The target was a bacterial HMA domain-containing protein.

Target sequence: MKTTVKIEGMSCDGCRRGAEGALKRVPGVVSVEVSLEKGEARVEYDEKKAALSDLKAAVAAAGFRAA

Starting nanobody, numbered sequentially along the chain: QVQLVESGGGLVQAGGSLRLSCAASGNISSNYMMGWYRQTPGSQRELVATILMSRDYSAGNTNYVDSVKGRFTISGDNAKNTVYLQMSSLKPEDTAVYYCNLASFNRRTLEWEDYWGQGTQVTVSS

The two are predicted to dock like this:
């Protein structure tokens, strides 16, 4: 399953790495590409293990807002 | 700087129930993830369940490993910075040391921080 998660509040590469780290911690996430310029993450994940809500919760745990 | 105190482990017969608790104290971020992991001797520590601790998700987003879905329930009390694991229909395979985890992203250092409890033994006899 591939999806794009919009992320508000990323202002630097450290923030980008924070969001990336949050998403990689979700069980079932296969790959993560976070774009600071676009304010989004492209995430590939196993939908048997994770849902979109889990990805958004991970982003929130890092202190960012997910759309 | 963050301390985790676990309780509620013990010995129980298969089919039984236990409730684990973990209270966090110290300098805790306003958004963080808490969870339970378990480990048997000779194996890697395995995720059991996680919950988002944030007022924006007051019900708390939860995630579970497949082997415990329908049997274990993670819940949280944001006001007490405390997480619970209700374990039901326990099996001998659930025997392990259970560890509480708190993970947060430090916005000042731009680093993830992980804190772990001391562990509590859960033993399920057949």
């Amino acid at each position: 399953m591939k999806t794009t998660v919009k992320i508000e509040g990323m202002s630097c590469d450290g923030c980008r790495r924070g969001a990336e780290g949050a998403l990689k911690r979700v069980p079932g996430v296969v790959s993560v590409e976070v774009s600071l310029e676009k304010g989004e993450a492209r995430v590939e994940y196993d939908e048997k293990k994770a849902a979109l809500s889990d990805l958004k919760a991970a982003v929130a745990a890092a202190g960012f807002r997910a759309a | 700087q963050v301390q985790l105190v676990e309780s509620g482990g013990g010995l129980v017969q298969a089919g039984g129930s236990l409730r684990l608790s973990c209270a966090a104290s110290g300098n805790i971020s306003s958004n963080y993830m808490m969870g339970w992991y378990r480990q048997t001797p000779g194996s890697q520590r395995e995720l059991v369940a996680t919950i988002l601790m944030s007022r924006d998700y007051s019900a708390g987003n939860t995630n579970y490993v497949d082997s415990v879905k329908g049997r274990f329930t993670i819940s949280g009390d944001n006001a007490k910075n405390t997480v619970y694991l209700q374990m039901s229909s326990l099996k001998p395979e659930d025997t392990a040391v259970y560890y509480c985890n708190l993970a947060s992203f430090n916005r000042r250092t731009l680093e993830w921080e992980d804190y772990w409890g001391q562990g509590t033994q859960v033993t399920v006899s057949s």

All structures and effects reported here were computed by a predictive model rather than measured.

The first mutant combined the binder swaps A103Y and F105N in CDR3. A103 had grazed target R25, while F105 lay against target G18, A62 and F64. The pair ranked far lower than the starting design, which remained the reference. No reliable pose emerged. Losing an aromatic ring from a nonpolar patch was a plausible cause, although the added bulk at 103 could also have contributed.

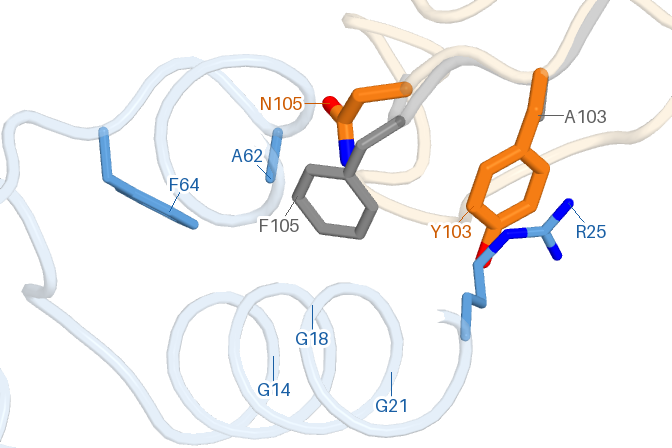
F105N and A103Y laid onto the earlier pose near target G18, R25, A62 and F64, with old side chains gray, new ones orange and target residues blue. Throughout, dashed lines are the polar contacts of just the one model drawn; some don't hold up in repeat predictions, and the text doesn't count them.

Y57Q in CDR2 and L110V in CDR3 replaced residues that touched target A60 and G14, respectively. Together they were predicted to be harmful, and the binder could not be placed with confidence. Both swaps reduced the nonpolar surface available for packing.

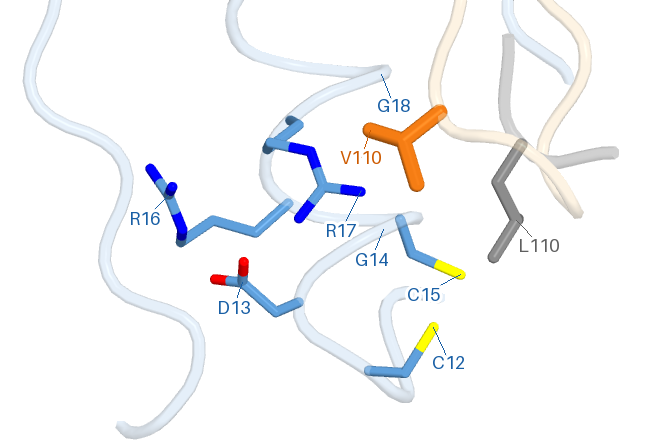
L110V laid onto the earlier pose near target C12, G14 and C15.

L52S altered a CDR2 leucine resting on target A57 and A61, and L110K altered the one on target G14. This mutant ranked far lower, with an uncertain pose. A hydroxyl and a charged amine were probably poor partners for alanine and glycine surfaces, but their effects were not separated.

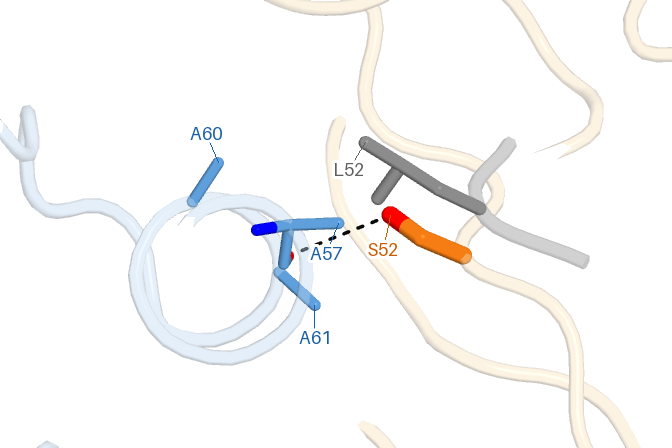
L52S beside target A57, A60 and A61.

Y57W enlarged the ring on target A60, while R107G removed a CDR3 side chain that lay on target F64, at a residue hydrogen-bonded to the target G63 backbone. The combination was predicted to be very harmful. No dependable pose was available, though losing the arginine's contacts was one likely factor.

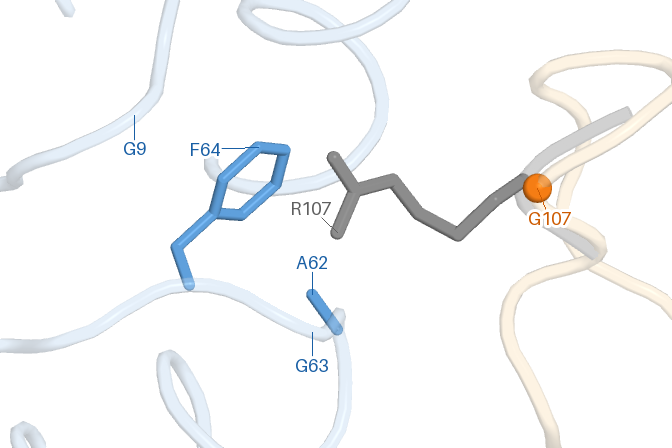
R107G near target G63 and F64.

L110G alone removed the side chain covering target G14. It ranked lower than the reference and left the pose unresolved. Glycine exposes the target's backbone, and the binder may have needed a sizeable side chain to cover it.

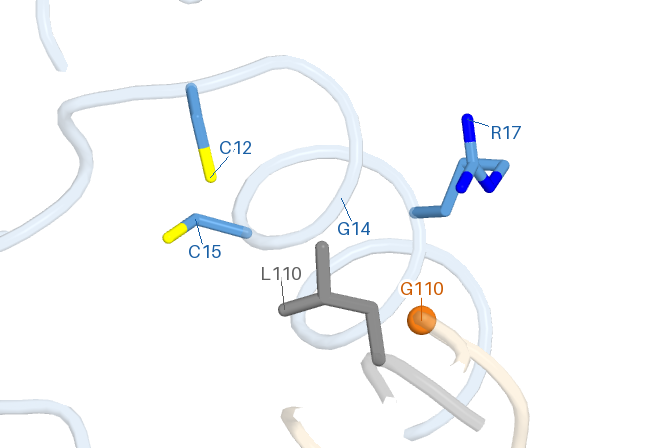
L110G near target C12, G14 and C15.

The next mutant carried A103S, at the edge of target R25, and W112V. In CDR3, W112 had hydrogen-bonded to the target G18 backbone and packed against target G21, A22, R25 and A62. The mutant ranked far lower and had no convincing pose. Valine lacks both the broad ring and the hydrogen-bond donor of tryptophan, making W112V the likelier cause, though it was not tested alone.

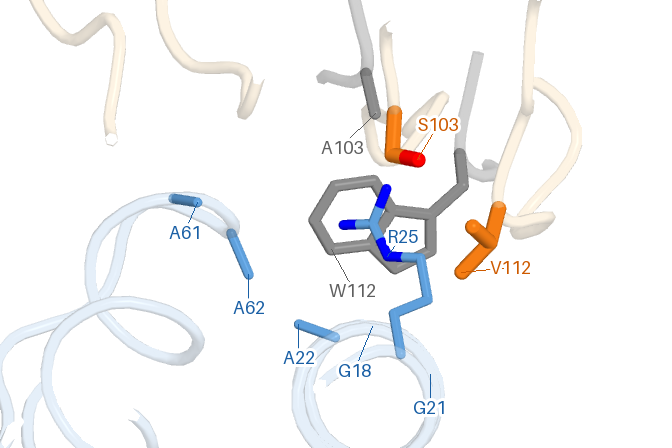
W112V and A103S near target G18, G21, A22 and R25.

N31W changed a CDR1 residue that touched target A61. The swap was predicted to be harmful. With the pose uncertain, crowding by the large ring was only a possible explanation.

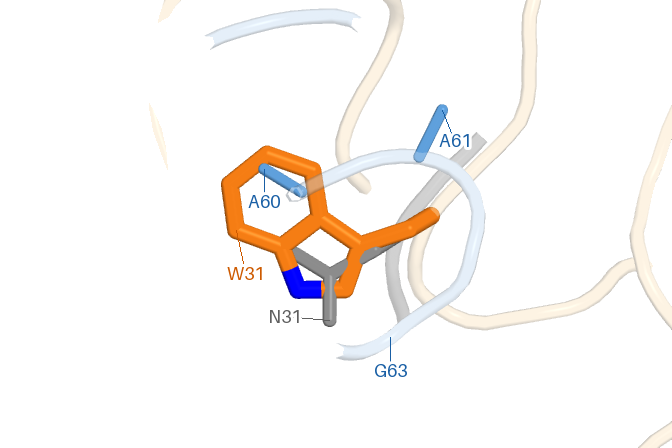
N31W beside target A60, A61 and G63.

L52Y put a tyrosine where leucine had met target A57 and A61. It ranked far lower, and no trustworthy pose was found. The polar hydroxyl may have been difficult to accommodate against this nonpolar part of the helix.

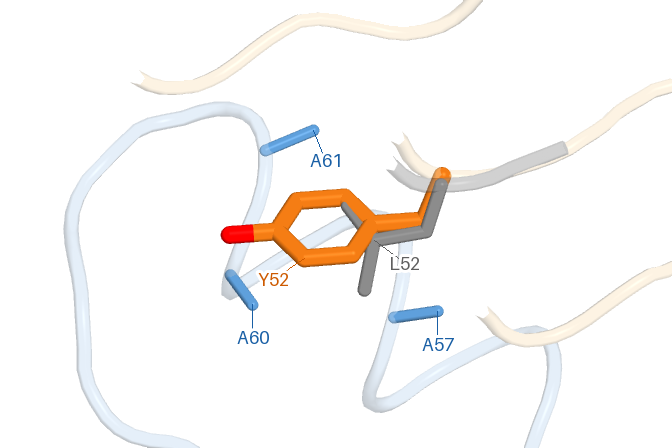
L52Y beside target A57, A60 and A61.

M53R changed a CDR2 residue with no consistent target contact, and L110F changed the leucine on target G14. The pair was predicted to be helpful and became the reference. F110 spread across target C12, G14 and C15, whereas R53 only brushed target A61. Binder N31 gained target G63 and binder M33 gained target A22 and R25, while binder N61 lost its hydrogen bond to target S53. The ring's wider coverage was the more apparent explanation, but neither swap was isolated.

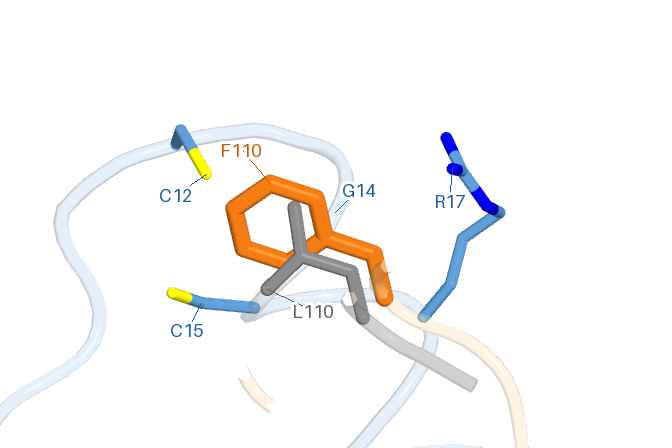
L110F near target C12, G14 and C15.

N31S shortened the residue that now touched target A61 and G63. This mutant ranked lower than the new reference. Serine kept only the A61 contact, and binder K69 gained a hydrogen bond to the target K48 backbone. Shorter reach may have mattered, although the contacts did not settle the cause.

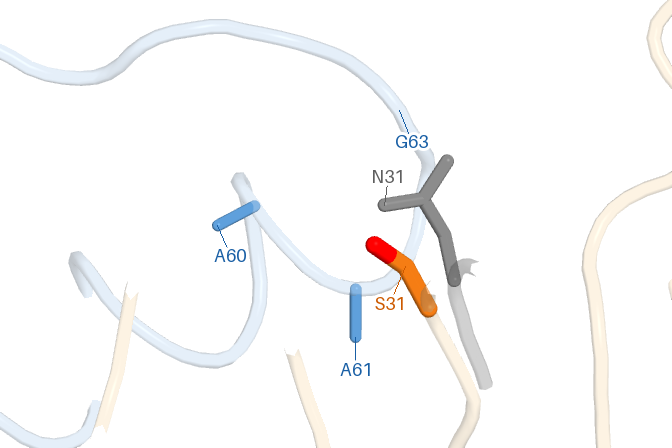
N31S beside target A60, A61 and G63.

S54I replaced a CDR2 serine on target A60, and F110V replaced the ring on target C12, G14 and C15. The two were predicted to be very harmful. I54 touched target A57, A60 and A61, but V110 retained only target G14, and binder N31 lost target G63. Uncovering the cysteines may have outweighed the added packing, including a new contact between binder W112 and target G18.

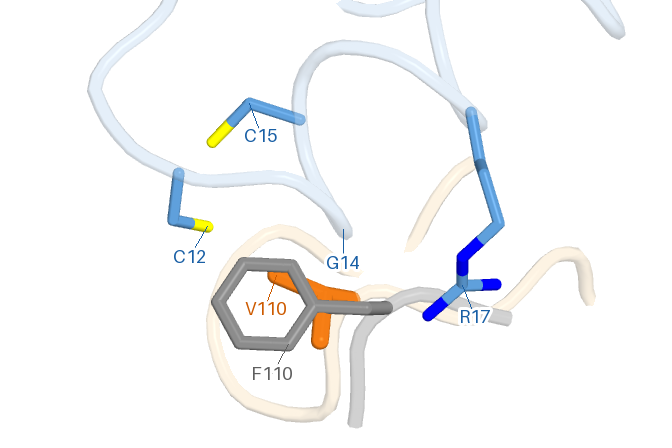
F110V near target C12, G14 and C15.

S54K and D56A altered the serine on target A60 and a CDR2 aspartate that formed a salt bridge with target R65. The mutant ranked far lower. Neither new residue kept a stable contact, binder M33 lost target A22 and A58, and binder N31 lost target G63. Removing a negative charge and adding a positive one probably made this loop a worse match for the arginine.

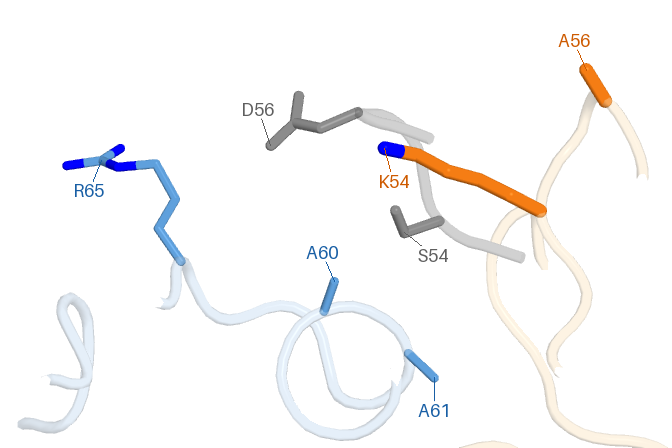
S54K and D56A near target A60, A61 and R65.

F110H changed the ring over target C12, G14 and C15, while D114T changed the CDR3 aspartate paired with target R25. Together these swaps were predicted to be harmful. H110 kept target C12 and G14 but missed C15, and T114 only grazed the arginine. Either the smaller, more polar ring or the lost salt bridge could have been responsible, despite a new hydrogen bond from binder N61 to the target S53 backbone.

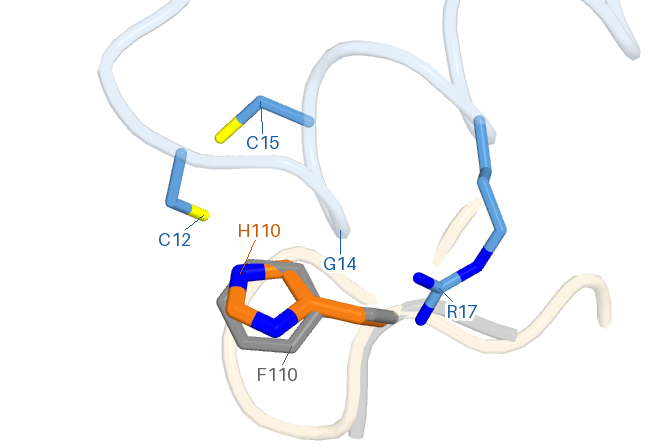
F110H near target C12, G14 and C15.

L52K introduced a charge where leucine packed against target A57, A58 and A61. It ranked far lower and gave no credible pose. Burying an amine among these methyl groups was probably costly.

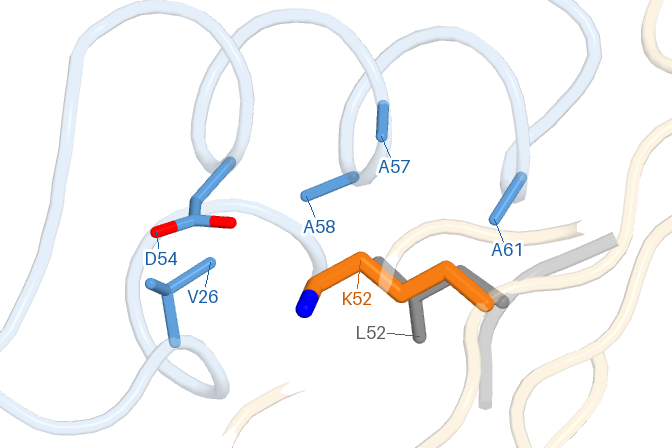
L52K near target V26, A57, A58 and A61.

R107V replaced the arginine that engaged the target G63 backbone and the target F64 ring. On its own, the swap was predicted to be harmful. Valine made no lasting contact, presumably because it was too short and had no side-chain donor.

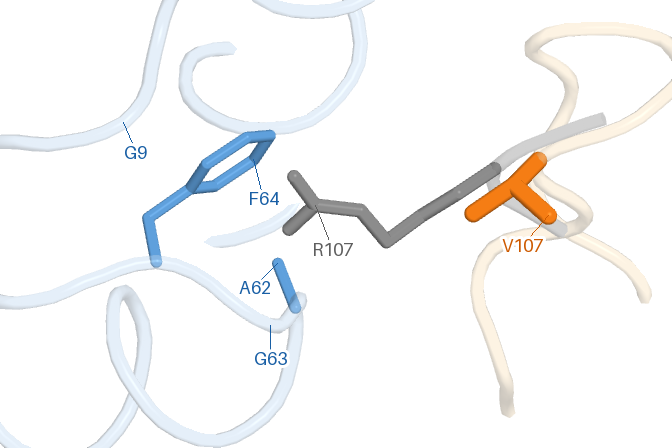
R107V near target G63 and F64.

D56G removed the carboxylate paired with target R65. The mutant ranked lower. G56 had no persistent contact, and binder N31 lost target G63. The result suggested that the salt bridge was useful, although glycine may also have loosened the loop.

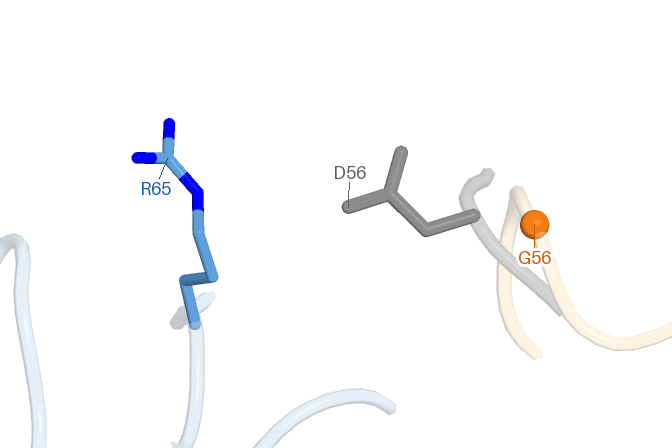
D56G near target R65.

L52F placed a phenyl ring where leucine met target A57, A58 and A61. It was predicted to be helpful and became the reference. F52 kept target A57 and A58 and reached target V26 in place of A61, while binder N31 lost target G63. The site thus appeared to accept a larger, wholly nonpolar side chain. The contrast with L52Y pointed to tyrosine's hydroxyl, although that swap had been made on the starting design.

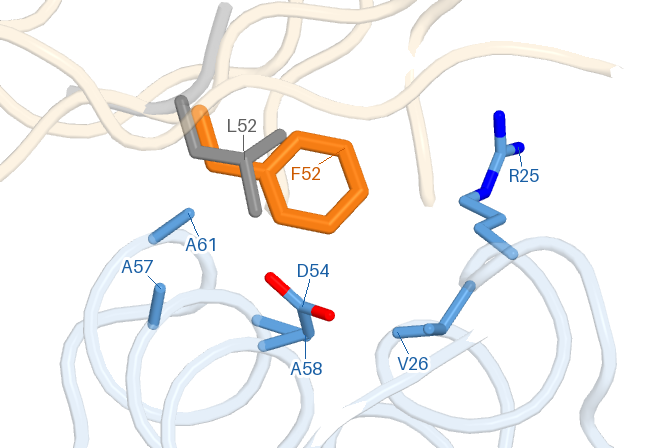
L52F near target V26, A57, A58 and A61.

The best design carried L52F, M53R and L110F. It ranked far higher than the start, and its interface was predicted with confidence.

Final sequence: QVQLVESGGGLVQAGGSLRLSCAASGNISSNYMMGWYRQTPGSQRELVATIFRSRDYSAGNTNYVDSVKGRFTISGDNAKNTVYLQMSSLKPEDTAVYYCNLASFNRRTFEWEDYWGQGTQVTVSS

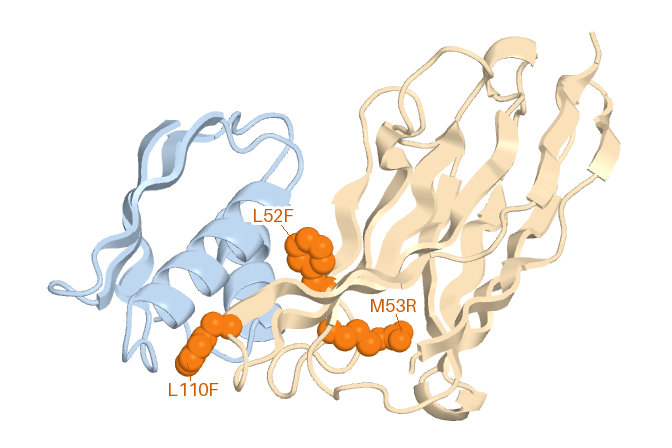
The whole final complex, with the target pale blue, the binder pale orange and side chains that differ from the start as orange spheres.

Overall, the predictions favored broad nonpolar side chains over this target's glycine- and alanine-rich surface. The clearest case was phenylalanine at binder position 52, against target V26, A57 and A58. Phenylalanine at 110 covered target C12, G14 and C15, while binder F105 and W112 covered the region around target G18 and A62 and binder Y57 lay on target A60. Support for these other rings came mainly from paired swaps.

Among polar contacts, the predictions favored arginine at binder 107 for target G63 and F64, and aspartate at 56 for target R65. Aspartate at 114, facing target R25, had less direct support. Asparagine was preferred to serine or tryptophan at binder 31. Binder M33 and the framework residues L47, N61, N63 and K69 also contacted the target but were never varied. The changes to avoid, according to the predictions, were polar or charged groups at 52, small or polar residues at 110, loss of the rings at 105 and 112, and removal of the arginine at 107 or the acidic partners of the target's arginines.